A binder for this bacterial YCII-related domain-containing protein faces a problem of mixed chemistry. On one helical patch, charged lysine and glutamate side chains lie beside an aromatic ring, so a partner has to cover nonpolar surface without leaving polar groups unsatisfied. The candidate is a nanobody of 125 residues. All structures and outcomes here are computed, and no change in binding has been measured.

Target sequence: MYLFLVNYKKPLEEVEKNLEAHRAYLDKYYSLKKFIFSGRRNPRTGGCILCNASNEAEVKAIIKEDPFYFKGIADYEILDISLTKYAAGFEKFL

Starting nanobody: QVQLVESGGGSVQAGGSLRLSCAASGYSLSTYDIGWFRQAPGKEREGVAALFTGTGGTYYADSVKGRFTVSLDNAKNTVYLQMNSLKPEDTALYYCAAYDLDSEGPGVEENADYWGQGTQVTVSA

Predicted structure:
């Protein structure tokens, strides 16, 4: 299980201009059952994405498609997480 | 060394179609991300489409979304840009570019490892 911390490196004005394209990217990977959730951090310095992928190579290929990433608007920090506990019903995303 | 050669450009009436080709020699395009760019007279070069070969994913600029389609033929080592419903504002010199898979990708032009020479597309009103 991988958690992405998406960290903006451009002003919010530039982020807003690309938000529609970024959301389309998110929708693709939701439909492919790779993304479980995504969210905007507070304060608004970036976001996060929970991704169910097989390995780091797959994760890096998925991240590369994000317009925020390949246009240099944001950097990604990748956390490889082994789940130890979760709420009942979460297993449908495993 | 890699050489990229664009072809398929030409003149067409508005509403018409063209298919551009970007043929590679020296390296397999399946190990590169591919960007399509265009430059109209007096304008800066802009990215119009991308193919992310690691996932098979694609990207299109808003100005061409729904009209242009990028694809790869591995057997011919060629990337295609199918351009439908062409408009006069699509008139430009079109380039392909290849990006090492370790790069940030086609949205950052200075990271391209190889560029083609370009093929002219002219769309009459």
């Amino acid at each position: 299980m991988y958690l992405f911390l998406v960290n903006y490196k451009k002003p919010l004005e530039e982020v807003e201009k690309n938000l529609e394209a970024h959301r389309a990217y998110l929708d693709k990977y939701y439909s492919l059952k790779k993304f479980i959730f995504s969210g905007r951090r507070n304060p608004r310095t970036g976001g996060c994405i929970l991704c169910n992928a097989s390995n780091e190579a797959e994760v890096k290929a998925i991240i590369k498609e994000d317009p925020f990433y390949f246009k240099g608007i944001a950097d990604y920090e990748i956390l490889d997480i082994s789940l130890t506990k979760y709420a009942a019903g979460f297993e449908k995303f495993l | 060394q890699v050489q990229l050669v664009e072809s398929g450009g030409g003149s067409v009436q508005a509403g018409g179609s063209l298919r551009l080709s970007c043929a590679a020699s020296g390296y397999s395009l399946s190990t590169y991300d591919i960007g399509w760019f265009r430059q109209a007279p007096g304008k800066e070069r802009e990215g119009v489409a991308a193919l992310f070969t690691g996932t098979g994913g694609t990207y299109y600029a808003d100005s061409v979304k729904g009209r242009f389609t990028v694809s790869l033929d591995n057997a011919k080592n060629t990337v295609y840009l199918q351009m439908n419903s062409l408009k006069p504002e699509d008139t430009a010199l079109y380039y392909c570019a290849a990006y090492d898979l370790d790069s940030e990708g086609p949205g950052v032009e200075e990271n391209a490892d190889y560029w083609g020479q370009g093929t002219q597309v002219t769309v009459s009103a």

Residues are numbered sequentially along each chain, without an antibody numbering scheme. At the start, the binder's Asp33, in CDR1, forms a salt bridge with target Lys64. In CDR2, Phe52 lies against the target's Lys64, Glu65 and Phe70; Thr55 touches its Ala61 and Glu65, hydrogen bonding to the latter; and Tyr59 meets its Pro67 and Phe70 while hydrogen bonding to its Lys71. In CDR3, Leu101 makes a backbone hydrogen bond with target Lys64. Every mutation is made in the binder, on the best design so far.

## Round 1: Phe52 and Asp100

With Phe52 to Tyr and Asp100 to Thr, predicted binding is weaker. The variant cannot be placed reliably on the target, so its contacts are unknown. A hydroxyl may fit poorly where the ring meets target Lys64, Glu65 and Phe70, but the mutation in CDR3 also removes a negative charge near that lysine. The starting design stays.

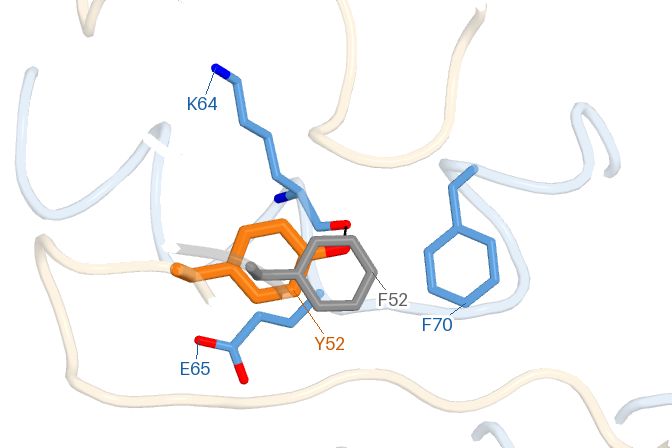
Phe52 to Tyr beside target Lys64, Glu65 and Phe70, with the old side chain gray, the new one orange and the target's residues blue. These views use one predicted model apiece and draw its polar contacts as dashes; a bond that most other predictions lack is treated as absent in the text.

## Round 2: Gly54 and Gly107

Gly54 to Ala, in CDR2, and Gly107 to Leu, in CDR3, give what is expected to be a stronger binder. Ala54 just reaches target Ala61. Where glycine only brushed target Phe70, Leu107 rests against it and shares a backbone-to-backbone hydrogen bond with it.

Nearby, the binder's Glu104 gains a salt bridge to target Lys60, Gly105 a backbone hydrogen bond to target Tyr69, and Pro106 contact with target Phe70, although Thr55 loses its packing against target Glu65. A better seated CDR3 may explain the gain. Neither mutation can be credited alone, and both are carried forward.

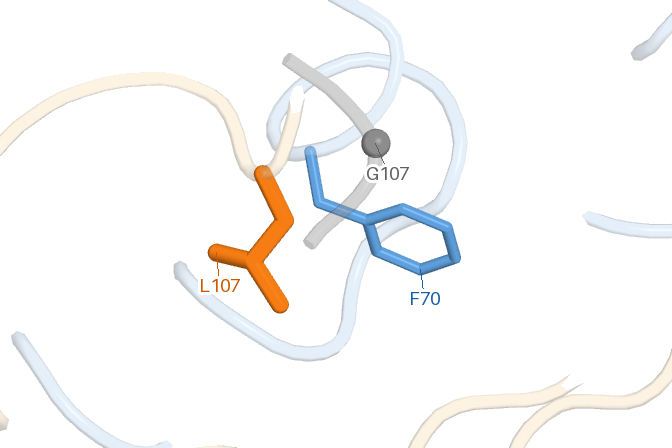
Gly107 to Leu beside target Phe70, with the old binder laid onto the new pose.

## Round 3: Ala54

Ala54 to Ile makes predicted binding weaker. The branched side chain turns a glancing touch on target Ala61 into real packing, so the contacts do not explain the loss. The loop may accommodate a small residue more easily, and alanine stays.

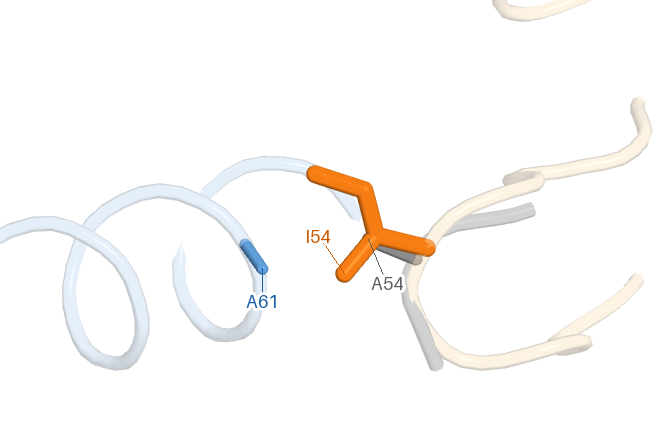
Ala54 to Ile beside target Ala61.

## Round 4: Phe52 and Pro106

After Phe52 to Ser and Pro106 to Met, predicted binding is far weaker, and no dependable pose emerges. Both original rings lie against target Phe70, with the proline also reaching target Gly72. Serine probably covers too little surface, and methionine lacks proline's backbone restraint. Neither is kept.

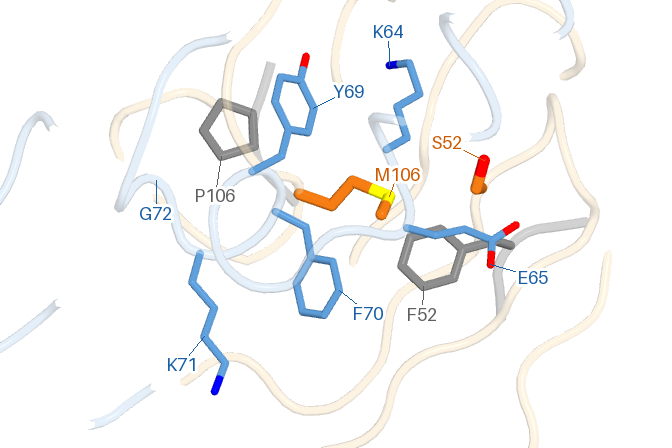
Pro106 to Met and Phe52 to Ser among target Lys64, Glu65, Tyr69, Phe70, Lys71 and Gly72.

## Round 5: Pro106

Pro106 to Ser alone yields a design expected to be a weaker binder. Serine still meets target Phe70 but loses target Gly72. This suggests that proline contributes through its compact nonpolar ring, its stiffening of CDR3, or both, and it is retained.

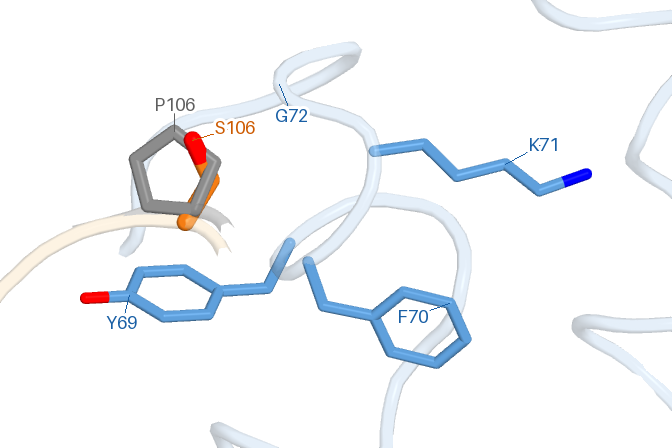
Pro106 to Ser beside target Tyr69, Phe70, Lys71 and Gly72.

## Round 6: Ser103 and Pro106

Combining Ser103 to Tyr with Pro106 to Ile leaves predicted binding far weaker. The variant's placement is too uncertain for its contacts to be read. Ser103 only grazes target Lys64, so tyrosine may crowd the loop, or isoleucine may fail to reproduce proline's shape despite being nonpolar. Both are dropped.

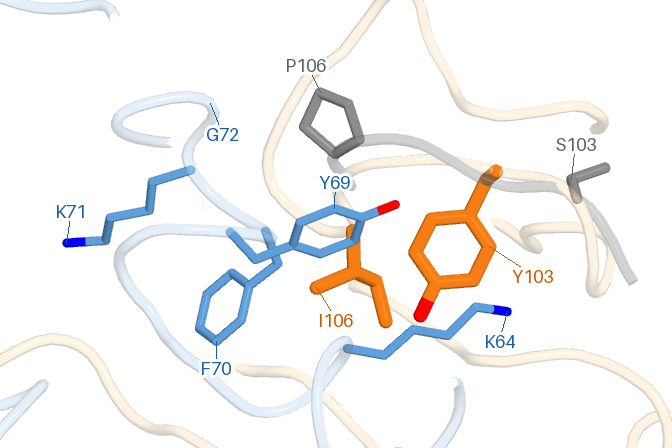
Pro106 to Ile and Ser103 to Tyr, laid onto the earlier pose, near target Lys64, Tyr69, Phe70 and Gly72.

## Round 7: Thr55 and Leu107

Predicted binding is weaker with Thr55 to Gly and Leu107 to Phe. Glycine gives up the packing against target Ala61 and the hydrogen bond to target Glu65, and only skims that glutamate and target Lys28. Phe107 keeps leucine's contacts with target Phe70, and the binder's Asp100 gains a backbone hydrogen bond to target Lys64. The lost threonine contacts are a plausible cost, though not an isolated one. The pair is discarded.

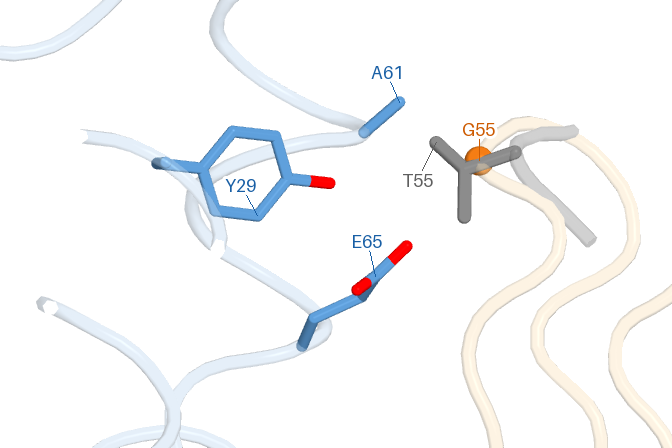
Thr55 to Gly near target Tyr29, Ala61 and Glu65.

## Round 8: Ser103 and Gly105

The design with Ser103 to Ala and Gly105 to His is expected to be a stronger binder. Ala103 makes no steady contact. Glycine offered only a backbone hydrogen bond to target Tyr69, whereas His105 lies against the target's Tyr69, Gly72 and Asp75 and hydrogen bonds to both the Tyr69 backbone and Asp75. Imidazole, flat and polar, seems well matched to this mixed surface.

The binder's Pro106 trades target Gly72 for Lys64 and Tyr69, while its Glu104 loses the salt bridge and its Leu107 the backbone bond. Both mutations enter the best design so far.

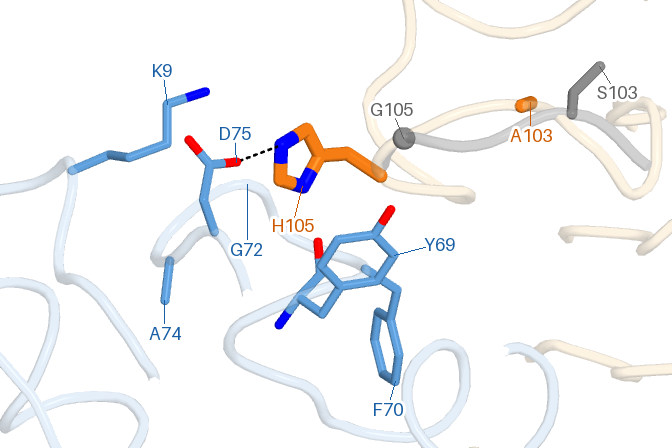
Gly105 to His and Ser103 to Ala, with target Lys9, Tyr69, Phe70, Gly72 and Asp75.

## Round 9: Phe52 and Leu101

Phe52 to Met with Leu101 to Arg makes predicted binding far weaker, with no trustworthy model of the complex. Methionine is nonpolar but lacks a flat ring, while arginine brings positive charge to a position that bonds to target Lys64. Either could be responsible, and neither is kept.

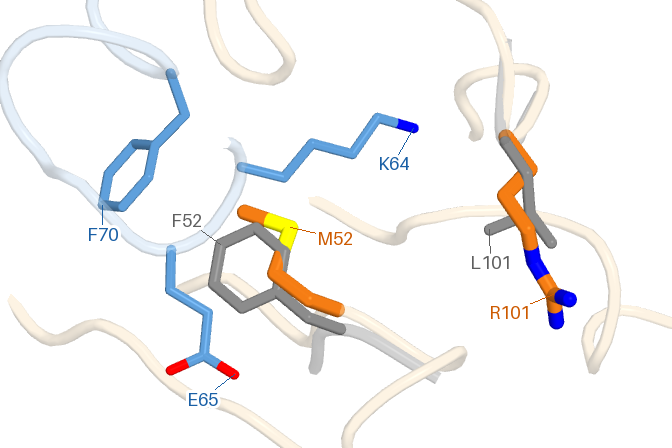
Phe52 to Met and Leu101 to Arg near target Lys64, Glu65 and Phe70.

## Round 10: Phe52 and Thr55

A far weaker binder is expected from Phe52 to Gln and Thr55 to Arg. How it would sit on the target is unresolved. Both CDR2 residues originally contact target Glu65, and long polar replacements may disrupt their shared footing on the helix. The pair is set aside.

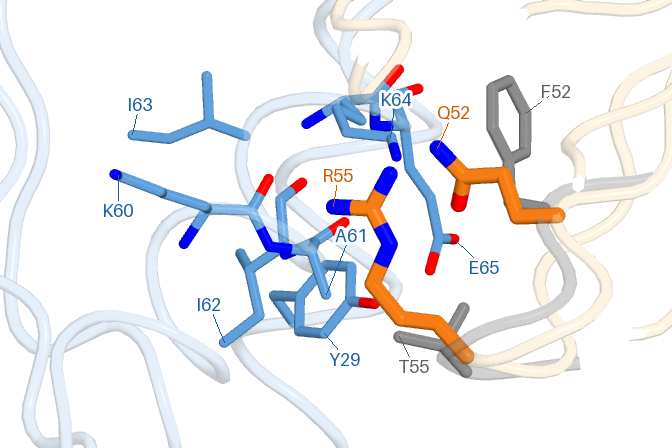
Thr55 to Arg and Phe52 to Gln, laid onto the earlier pose, near target Tyr29, Ala61, Lys64 and Glu65.

## Round 11: Phe52 and Leu107

With Phe52 to Trp and Leu107 to Asp, predicted binding is far weaker. Tryptophan keeps phenylalanine's partners and adds a hydrogen bond to the backbone of target Lys64, but Asp107 makes only faint contact with target Phe70 and Lys71. The binder's His105 loses its bond to target Tyr69 and its contact with target Gly72, and Pro106 leaves target Lys64. The larger ring or the new charge may be unsettling CDR3, and both are dropped.

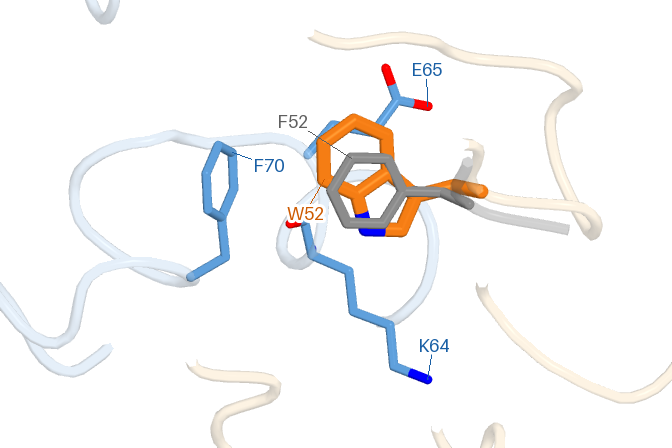
Phe52 to Trp beside target Lys64, Glu65 and Phe70.

## Round 12: Thr55 and Leu101

Thr55 to Arg and Leu101 to Trp produce weaker predicted binding. Arginine loses the hydrogen bond to target Glu65, but bonds to target Tyr29, forms a salt bridge with target Glu58 and lies against target Ala61 and Ile62. Trp101 keeps the backbone bond to target Lys64. These contacts do not account for the decline, and neither mutation stays. Because Arg55 permits a defined pose here, Gln52 becomes the likelier cause of the uncertain one in round 10.

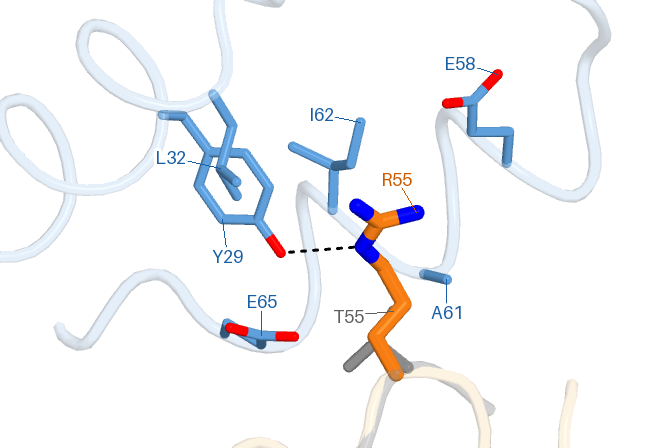
Thr55 to Arg among target Tyr29, Glu58, Ala61, Ile62 and Glu65.

## Round 13: Phe52 and Tyr59

Predicted binding becomes far weaker on combining Phe52 to Tyr with Tyr59 to Ile. No reliable pose is found. Both original CDR2 rings contact target Phe70, and isoleucine can supply neither an aromatic face nor a side-chain hydrogen bond to target Lys71. Tyr52 is also suspect after round 1. The original residues remain.

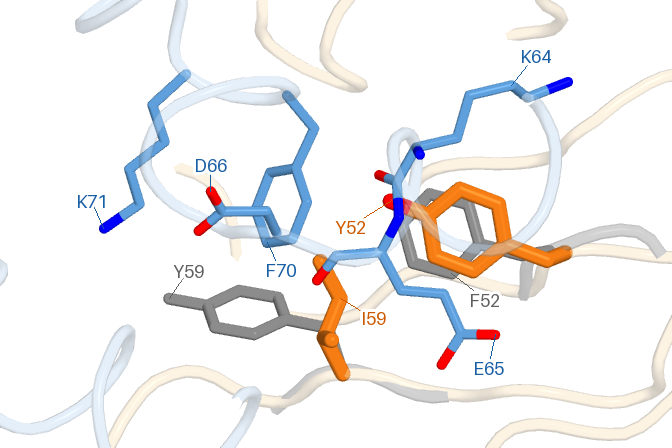
Phe52 to Tyr and Tyr59 to Ile, laid onto the earlier pose, near target Lys64, Glu65, Phe70 and Lys71.

## Round 14: Phe52 and Pro106

The variant carrying Phe52 to Gln and Pro106 to Leu is expected to be a far weaker binder. Its position on the target is uncertain. Both replaced rings touch target Lys64 and Phe70, and flexible side chains probably enclose that pair less well. Neither is adopted.

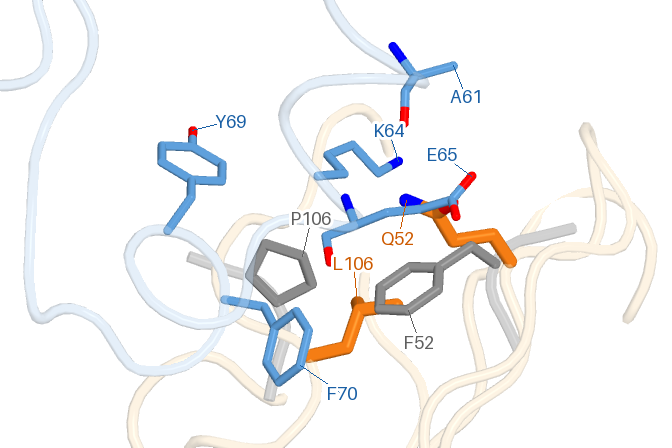
Phe52 to Gln and Pro106 to Leu, laid onto the earlier pose, near target Lys64, Glu65, Tyr69 and Phe70.

## Round 15: Asp33 and Phe52

Asp33 to Asn and Phe52 to Pro leave predicted binding far weaker, without a credible pose. Neutral asparagine cannot form the salt bridge to target Lys64, while proline removes the aromatic ring and may distort CDR2. The two effects cannot be separated, and both mutations are discarded.

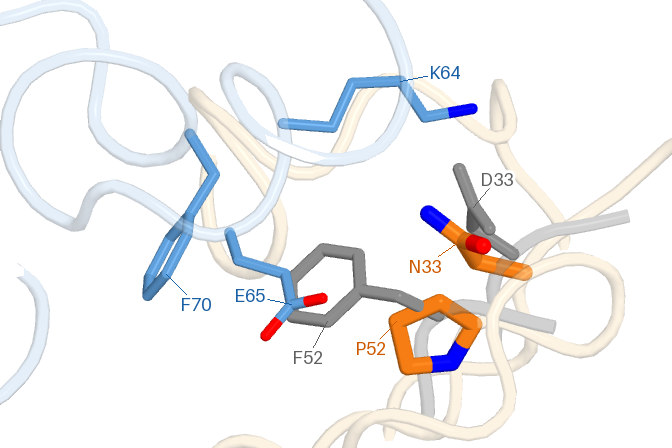
Phe52 to Pro and Asp33 to Asn near target Lys64, Glu65 and Phe70.

## Round 16: Tyr59 and His105

With Tyr59 to Phe and His105 to Met, predicted binding is about the same. Phe59 loses the hydrogen bond to target Lys71 but lies against the target's Pro67, Phe70 and Lys71. Met105 gives up histidine's bonds and only brushes target Lys64 and Tyr69, and the binder's Pro106 loses that lysine.

Meanwhile the binder's Glu104 regains its salt bridge to target Lys60, rests against it and makes a backbone hydrogen bond to target Tyr69, which may compensate. The best design so far is unchanged.

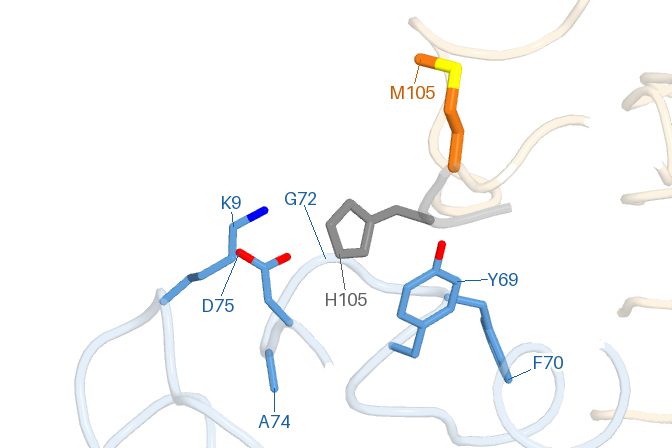
His105 to Met near target Lys9, Tyr69, Phe70, Gly72 and Asp75.

## Round 17: His105

On its own, His105 to Gln gives weaker predicted binding. Glutamine still touches target Tyr69 but loses both hydrogen bonds and the packing against target Gly72 and Asp75. Histidine's contacts therefore appear to matter when nothing makes up for them, as other contacts may have done in round 16. Histidine stays.

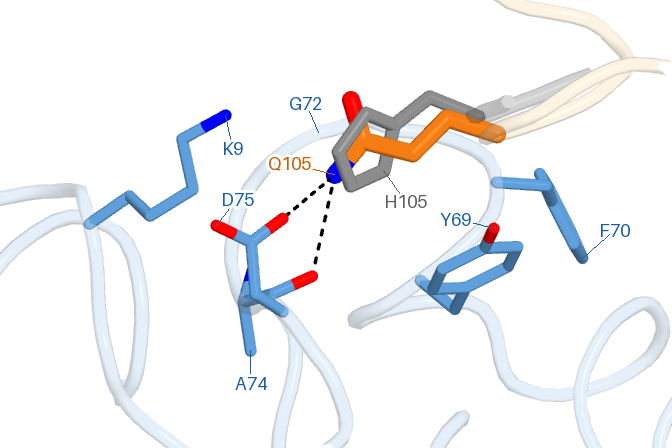
His105 to Gln near target Lys9, Tyr69, Phe70, Gly72 and Asp75.

## Round 18: Leu107

Leu107 to Gly, a return to the starting residue, is expected to give a stronger binder. Side-chain packing against target Phe70 disappears, but the backbone-to-backbone hydrogen bond with it returns. Leucine and phenylalanine both allowed that bond before round 8, so glycine's flexibility may help specifically in the loop that now carries Ala103 and His105. The mutation is kept.

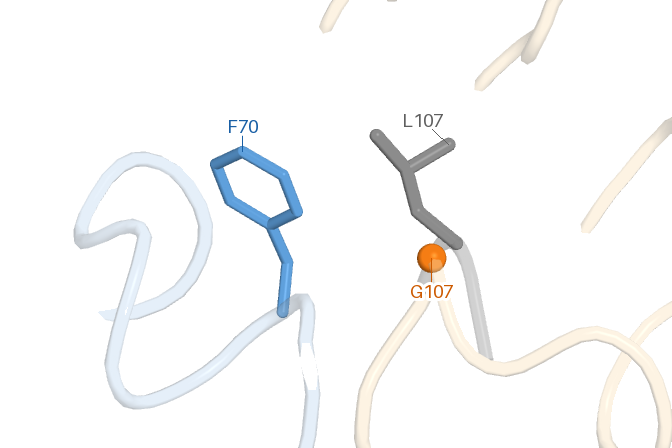
Leu107 to Gly beside target Phe70.

## What the target asks of a binder

The design from round 18 is the best overall, with a confidently modelled interface and far stronger predicted binding than the start. Its net mutations are Gly54 to Ala, Ser103 to Ala and Gly105 to His.

Final nanobody: QVQLVESGGGSVQAGGSLRLSCAASGYSLSTYDIGWFRQAPGKEREGVAALFTATGGTYYADSVKGRFTVSLDNAKNTVYLQMNSLKPEDTALYYCAAYDLDAEHPGVEENADYWGQGTQVTVSA

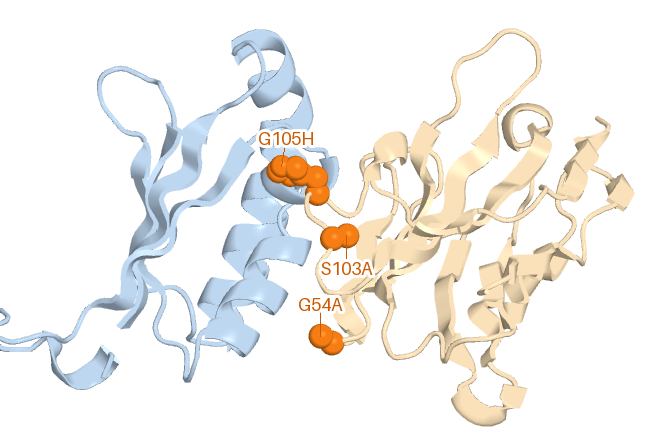
The final complex, with the target pale blue, the binder pale orange and the side chains that differ from the start as orange spheres.

The predictions favor a binder that surrounds target Lys64 and Phe70. Its Asp33 supplies a negative charge for the lysine, Leu101 a backbone hydrogen bond, and Phe52 a plain aromatic ring against both. Every replacement of Phe52 accompanies weaker predicted binding, though always alongside a second mutation. Elsewhere in CDR2, the models favor a small residue at 54, threonine at 55 to bond with target Glu65, and an aromatic ring at 59 against target Phe70 and Lys71.

In CDR3, they favor histidine at 105 to link target Tyr69 and Asp75, rigid proline at 106, and glycine at 107, which joins the binder's Val108 in backbone bonding to target Phe70. They argue against giving up the rings at 52 and 106, adding bulk at 54, or trading the backbone bond at 107 for side-chain packing.